# Designing an antibody against a DUF7352 domain-containing protein

Target, from a Bacteroidales bacterium: MKKIYKYTLQIEDKQTLKLPEGSKILSVAEQNNSIVLYALVNTATENVEHVSILIHGTGHPADDVEDYTFLGTVKLYGGDLMFHVFYKKI

Starting antibody Fv, numbered sequentially along its heavy (H:) and light (L:) chains, whose prefixes distinguish its residues from the target's: VH: EVQLLESGGGVVQPGGSLRLSCAASGFEFSDYELNWVRQAPGRGLEWVSAIINDEDLTYYADSVKGRFTISRDNSKNTLYLQMNSLRAEDTAVYYCAKFPLYDNSKNSDGDRDYWGQGTLVTVSS VL: DIVMTQSPLSLPVTPGEPASISCRSSQSLVGRDGKNFLDWYLQKPGQSPQLLIYLSRNRASGVPDRFSGSGSGTDFTLKISRVEAEDVGVYYCMQTFSMRLTFGQGTRLEIK

A model of the two together, with the target as the first chain:
Amino acid sequence: MKKIYKYTLQIEDKQTLKLPEGSKILSVAEQNNSIVLYALVNTATENVEHVSILIHGTGHPADDVEDYTFLGTVKLYGGDLMFHVFYKKI
Amino acid sequence: EVQLLESGGGVVQPGGSLRLSCAASGFEFSDYELNWVRQAPGRGLEWVSAIINDEDLTYYADSVKGRFTISRDNSKNTLYLQMNSLRAEDTAVYYCAKFPLYDNSKNSDGDRDYWGQGTLVTVSS
Amino acid sequence: DIVMTQSPLSLPVTPGEPASISCRSSQSLVGRDGKNFLDWYLQKPGQSPQLLIYLSRNRASGVPDRFSGSGSGTDFTLKISRVEAEDVGVYYCMQTFSMRLTFGQGTRLEIK
């Protein structure tokens, strides 16, 4: 069975999530001044895949995203900060 | 200073119930998956259960599935284990644990393991 | 479940001598990026477990360099180059490849 789950991300330039194997990353959004990631999760498997997440502000160096997939841009603190989120299954 | 503190252990008869708690402090509790690990007297470590996010994405060892329920309350920084239909083989010290995430370049808590001191559950006739 | 098998289960060692502990998994623990999802823990007498080695070969913070990990796939080794009295305890390997974590049986290291 598959369900959509929410993962709250740390506000950091790099982090790793554990997802059930075969999960599909859907989107990111702002919630309560945090960045949340939504994934379609396969609850029937016991196998893990790890997902590397990159978060960069507008105008900052981003050479490390070349082999990542862009997921979305999130506005925090009433529009003062714009964060661009990328992922790669590792 | 990081602390995980288990409570709720005790002596209970077979078929009984207990609720374990793990109070956490010193790190961002809501950011991490959390685990229960148990150790029967004189025996090795056995993983019991994990909770991955603040929704019902949970996993259980076969030996406890259907009888134990892991949960968390992020507003109280507390992890729970509801243990029902207890059996003699559930007798153990129960640890609350956070395992490393790896590949966390800036967050020292992400790379570290944290364990409580354990709470003893004895299931005895 | 992934079965983790340790050898030996009991390891008496003379201080100053090397020690070696084997861990074998019932399936490969290699992820997509080539990392091996196997950690080593030490439980000293009367204490909670503590991380020694993560991802098969990386020492955790504060772990002396006499501890090293190696191996890949299904076969892993923890080595202690010169055993000291403080190294007494039970050593566990643990796989983190699956959502359902499993430990080896433990290897009890004792000073002769």

All structures and binding effects here are computed estimates, untested by experiment.

## H:D31G/H:E55T

In the starting antibody, our initial reference, H:Asp31 rests against the target's Gln10 and H:Glu55 against Tyr5. Keep or toss these changes, binding-wise?

Prediction: Keep; binding improves greatly.

H:Thr55 contacts both Tyr5 and Tyr7, while H:Gly31 only grazes Thr8 and Gln10. Nearby, H:Asn53 now meets Tyr7 and hydrogen-bonds to the Thr8 backbone. Smaller, uncharged residues may let the loops settle against this strand, outweighing lost light-chain contacts with Glu46. This design becomes the reference.

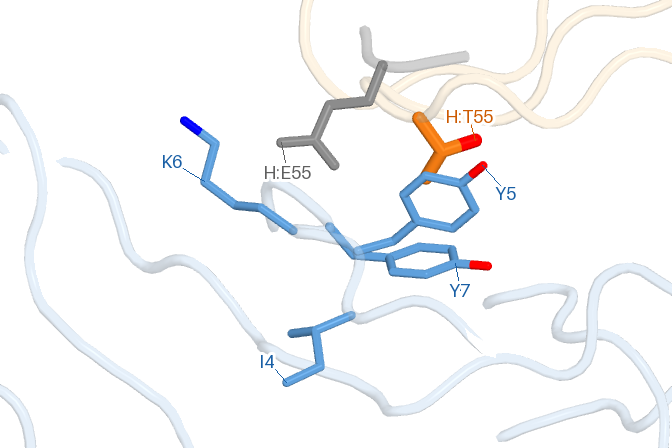
H:E55T near Tyr5 and Tyr7, with the old side chain gray, the new one orange and target residues blue. Here and below, any dashes link polar atoms that lie close in one sampled model; only those that persist from model to model count as bonds in the text.

## H:D103A/L:G31V

H:Asp103, in CDR-H3, touches Lys14; L:Gly31, in CDR-L1, skims Ile90. What is the binding consequence?

Prediction: Improvement.

H:Ala103 sits against Glu12, L:Val31 reaches His50 and Ile90, and H:Ser108 gains a hydrogen bond to Glu12. Valine probably adds nonpolar packing, while removing the aspartate may ease the approach to acidic Glu12. This design becomes the reference.

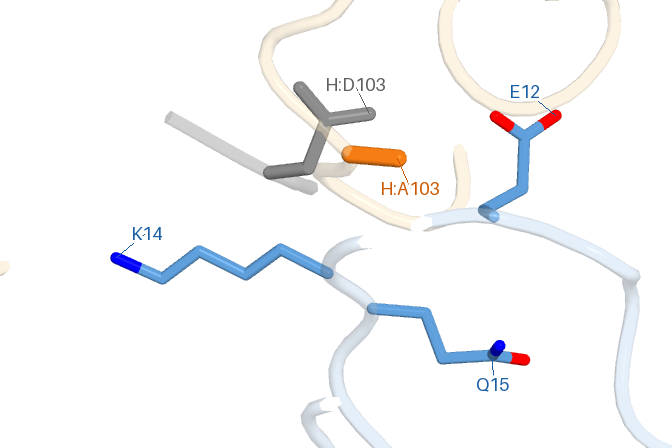
H:D103A with Glu12, Lys14 and Gln15.

## H:L101N/H:N104S

H:Leu101 leans on Gln10 and shares a backbone hydrogen bond with Thr16, while H:Asn104 has no consistent partner. How does binding change?

Prediction: It stays about the same.

H:Asn101 keeps the backbone bond but loses Gln10, and H:Ser104 touches Lys14 and hydrogen-bonds to its backbone. Loss and gain may cancel. The reference stands.

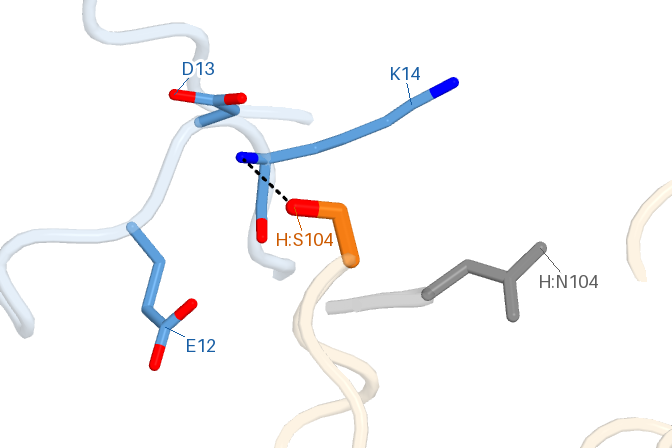
H:N104S with Glu12, Asp13 and Lys14.

## H:A103Q/L:S98I

H:Ala103 contacts Glu12, and the backbone of L:Ser98, in CDR-L3, hydrogen-bonds to Lys18. Keep or toss?

Prediction: Toss; binding worsens.

Both contacts survive, but L:Phe97 loses Val48, L:Met99 loses Pro20 and H:Leu57 loses Val41. The bulkier side chains may disturb the surrounding hydrophobic packing.

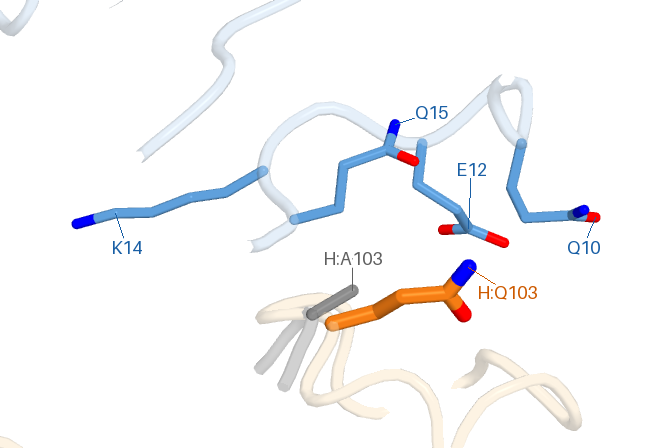
H:A103Q with Gln10, Glu12, Lys14 and Gln15.

## H:S30H/H:D54E

H:Ser30 brushes Thr8 and Gln10, and H:Asp54, in CDR-H2, hydrogen-bonds to Thr8. Which word describes the effect on binding?

Prediction: Decline.

H:Glu54 keeps the hydrogen bond and adds a salt bridge with Lys6, while H:His30 only skims Thr8. These contacts do not explain the decline, and the reference is retained.

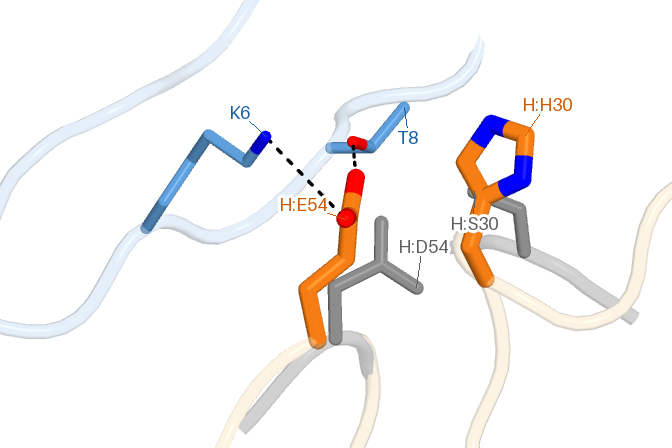
H:S30H/H:D54E beside Lys6 and Thr8.

## H:G31L/H:A103N

H:Gly31, in CDR-H1, lies at the fringe of Thr8 and Gln10; H:Ala103 meets Glu12. Briefly, what do these changes do to binding?

Prediction: They erode it sharply.

H:Leu31 presses against Thr8, but H:Tyr32 loses Gln10 and H:Asn53 loses Tyr7. H:Asn103 makes only glancing contacts. A side chain at H:31 may displace its neighbors, so this design is dropped.

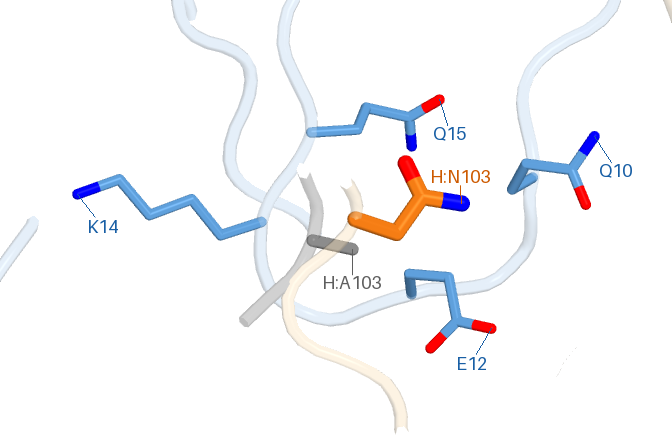
H:A103N among Gln10, Glu12, Lys14 and Gln15.

## H:G31N/H:Y59Q

H:Gly31 grazes Thr8 and Gln10, while H:Tyr59 lies against Glu46. Are these changes ones to keep or toss?

Prediction: Toss; binding worsens greatly.

H:Asn31 contacts Thr8, H:Gln59 has no stable partner, and H:Leu57 leaves Val41. A new H:Asp54 salt bridge with Lys6 does not compensate. Crowding at H:31 and loss of the aromatic ring could both contribute.

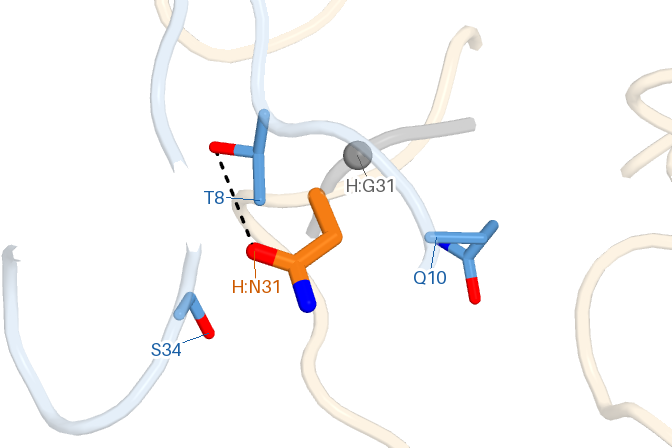
H:G31N with Thr8, Gln10 and Ser34.

## H:T55N/L:R32G

H:Thr55 nestles against Tyr5 and Tyr7, and L:Arg32 lightly touches Lys89 and Ile90. What happens to binding?

Prediction: Decline.

H:Asn55 holds neither tyrosine, and L:Gly32 merely brushes Ile90. The H:Asn53 bond to Thr8 and the H:Leu57 contact with Val41 also disappear, suggesting that threonine helps seat CDR-H2. The reference stays.

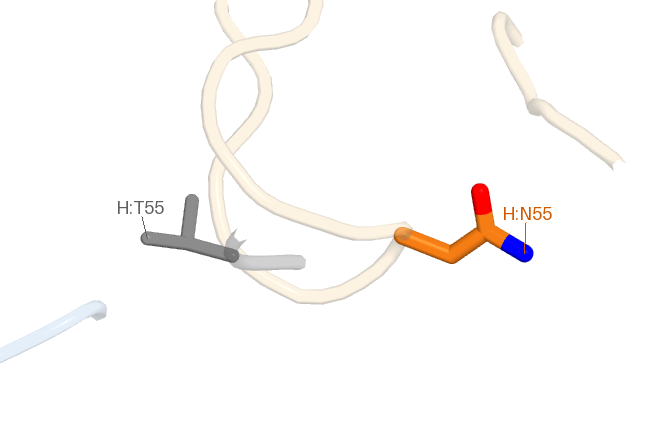
H:T55N, with the old binder laid onto the new pose and no target residue close enough to draw.

## H:T55E/L:F37W

H:Thr55 contacts Tyr5 and Tyr7, while L:Phe37, in CDR-L1, spans Thr16 and His50. How, in short, does binding respond?

Prediction: It weakens.

L:Trp37 keeps both partners and adds Lys18. H:Glu55 retains Tyr5 and hydrogen-bonds to the Lys6 backbone but loses Tyr7, and H:Asn53 again releases Thr8. A poorer CDR-H2 fit is the likelier cause. Neither change is carried forward.

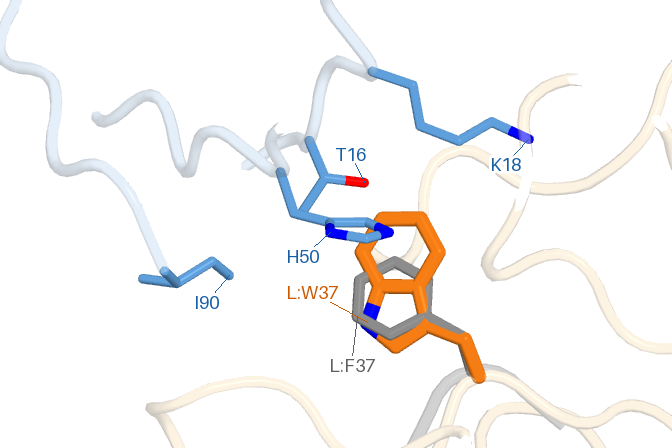
L:F37W with Thr16, Lys18, His50 and Ile90.

## H:Y59F/L:F37I

H:Tyr59 rests on Glu46, and L:Phe37 on Thr16 and His50. Keep or toss, for binding?

Prediction: Toss; binding worsens.

H:Phe59 still meets Glu46, but L:Ile37 reaches only His50, and H:Leu57 loses Val41. Isoleucine may be too short to replace the ring, though the missing tyrosine hydroxyl could also matter.

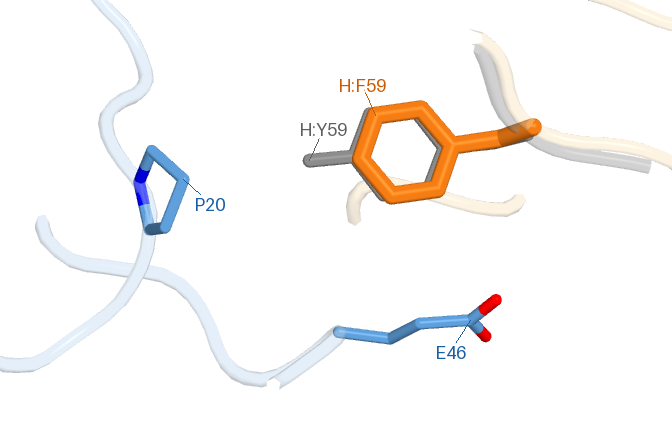
H:Y59F beside Pro20 and Glu46.

## L:D33G/L:F37S

Within CDR-L1, L:Asp33 touches Ile90 and L:Phe37 covers Thr16 and His50. What verdict sums up the binding effect?

Prediction: Decline, and a large one.

L:Gly33 makes no lasting contact, and L:Ser37 just skims His50. The heavy chain gains some contacts but loses hydrogen bonds to Thr8 and Gln10. Stripping away this light-chain support probably shifts the whole antibody. The reference holds.

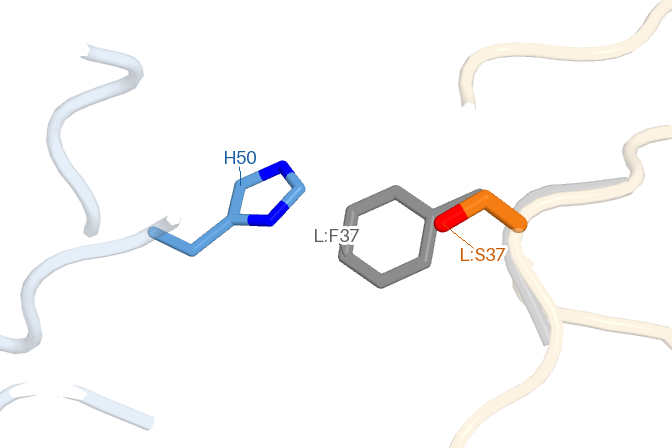
L:F37S near His50, with the old binder laid onto the new pose.

## H:L101T/L:F97E

H:Leu101 contacts Gln10, and L:Phe97 lies against Val48 and His50; their backbones hydrogen-bond to Thr16 and His50, respectively. What becomes of binding?

Prediction: It erodes.

The backbone bonds persist, but both side chains lose their packing. Since an earlier design tolerates losing H:Leu101, the likelier cost is putting charged glutamate beside nonpolar Val48. The design is set aside.

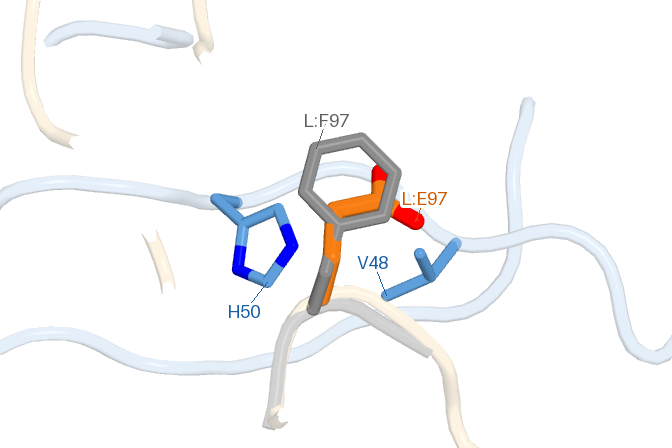
L:F97E next to Val48 and His50.

## H:N53D/H:T55Q

In CDR-H2, H:Asn53 touches Tyr7 and hydrogen-bonds to the Thr8 backbone, while H:Thr55 meets Tyr5 and Tyr7. Keep this pair or toss it?

Prediction: Toss; binding worsens greatly.

H:Asp53 only grazes Lys6 and Thr8, and H:Gln55 keeps Tyr5 alone. H:Asp54, H:Asp56 and H:Leu57 lose contacts too. Unlike asparagine, charged aspartate cannot donate a side-chain hydrogen bond, which may help unseat the loop.

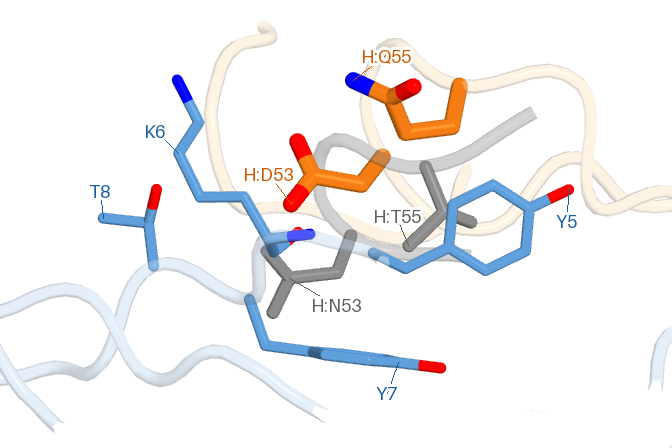
H:N53D/H:T55Q along Tyr5, Lys6, Tyr7 and Thr8.

## H:N53Q/L:F97T

H:Asn53 engages Tyr7 and the Thr8 backbone; L:Phe97 engages Val48 and His50. What is the verdict on binding?

Prediction: Decline, a steep one.

H:Gln53 retains Tyr7 but misses the hydrogen bond, perhaps because its amide reaches too far. L:Thr97 scarcely reaches Val48 or His50, and the L:Thr96 backbone releases Lys18. Both chains appear to lose their grip, and the reference remains.

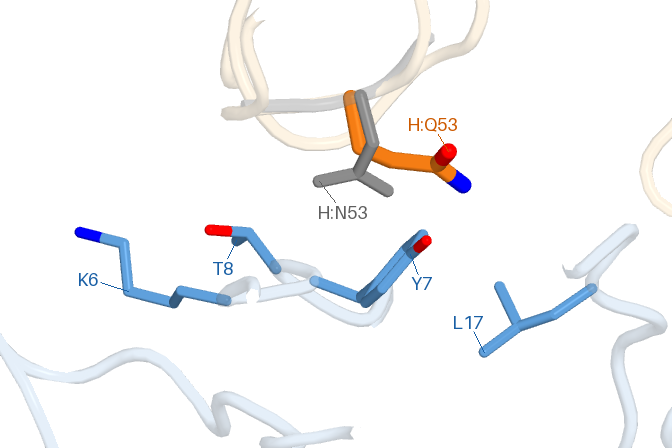
H:N53Q with Lys6, Tyr7, Thr8 and Leu17.

## H:N53T/H:A103K

H:Asn53 contacts Tyr7 and Thr8, and H:Ala103 sits beside Glu12. Put briefly, how is binding affected?

Prediction: It weakens.

H:Thr53 has no steady partner. H:Lys103 forms a backbone hydrogen bond with Thr16 instead of pairing with Glu12, while H:Tyr32 and H:Leu101 lose Gln10. CDR-H3 seems to rearrange without making up for the lost asparagine contacts. The reference is unchanged.

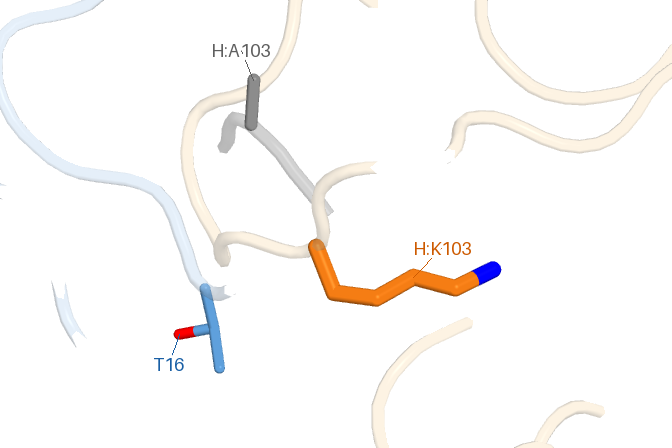
H:A103K near Thr16, with the old binder laid onto the new pose.

## H:T55V/H:G110K

H:Thr55 rests against Tyr5 and Tyr7, and H:Gly110, in CDR-H3, brushes Glu12. Binding-wise, keep or toss?

Prediction: Toss; binding worsens.

H:Lys110 touches Gln10 and forms a salt bridge with Glu12, but H:Val55 loses both tyrosines and H:Asn53 loses its Thr8 bond. Valine closely matches threonine in shape, so the hydroxyl may matter here.

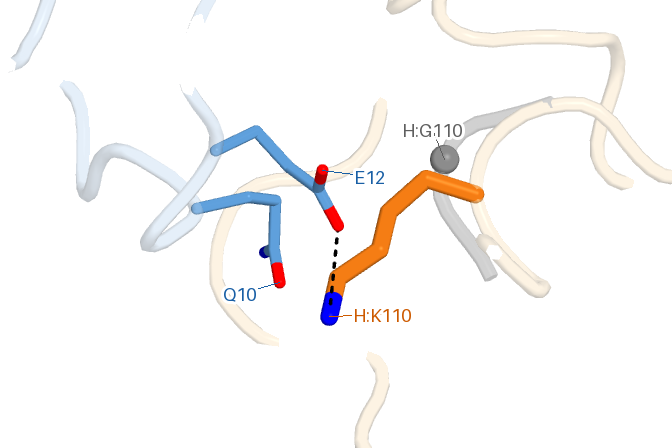
H:G110K with Gln10 and Glu12.

## H:N53T/H:L101M

H:Asn53 meets Tyr7 and the Thr8 backbone; H:Leu101 meets Gln10 and the Thr16 backbone. Which verdict captures the binding consequence?

Prediction: Decline.

H:Met101 preserves leucine's contacts, while H:Thr53 again disengages, and contacts with Val41 and Val48 fade. H:Ile52 picks up Tyr7 and H:Asp54 the Thr8 backbone, but apparently they cannot replace the asparagine. The reference stays.

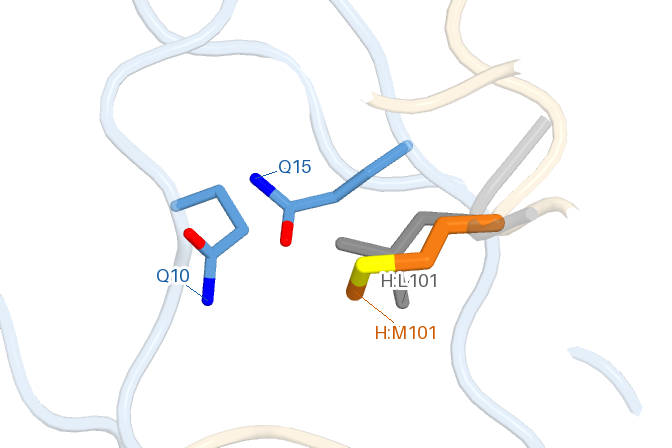
H:L101M with Gln10 and Gln15.

## What this target wants

The best design carries H:D31G/H:E55T/H:D103A/L:G31V and is predicted to bind far better than the start.

Final sequence: VH: EVQLLESGGGVVQPGGSLRLSCAASGFEFSGYELNWVRQAPGRGLEWVSAIINDTDLTYYADSVKGRFTISRDNSKNTLYLQMNSLRAEDTAVYYCAKFPLYANSKNSDGDRDYWGQGTLVTVSS VL: DIVMTQSPLSLPVTPGEPASISCRSSQSLVVRDGKNFLDWYLQKPGQSPQLLIYLSRNRASGVPDRFSGSGSGTDFTLKISRVEAEDVGVYYCMQTFSMRLTFGQGTRLEIK

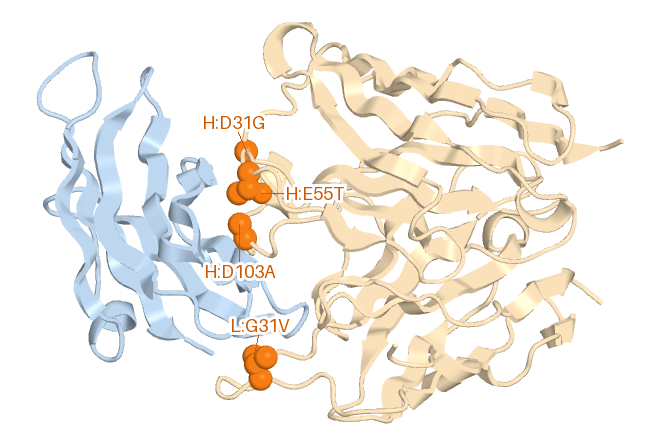
The final complex, with the target pale blue, the binder pale orange and side chains that differ from the start as orange spheres.

Changes come in pairs, so preferences at single positions are inferences. Along the target's Tyr5 to Thr8 strand, the predictions favor the short amide of H:Asn53 and the compact, hydroxyl-bearing H:Thr55. Near Gln10 and Glu12, they favor small residues, H:Gly31 and H:Ala103, while H:101 appears more forgiving.

The models also favor hydrophobic coverage: L:Val31 against His50 and Ile90, aromatic rings at L:37 and L:97 around His50, L:Met99 against Pro20 and Val48, and H:Leu57 against Val41, a contact many weaker designs lose. Salt bridges from H:Glu33 to Lys18, and from H:Lys65 and L:Arg100 to Glu46, accompany this packing.

The predictions argue against bulk at H:31 or H:103, replacing H:Asn53 or H:Thr55, trading the light-chain rings for polar side chains, and gaining a salt bridge at the expense of existing packing.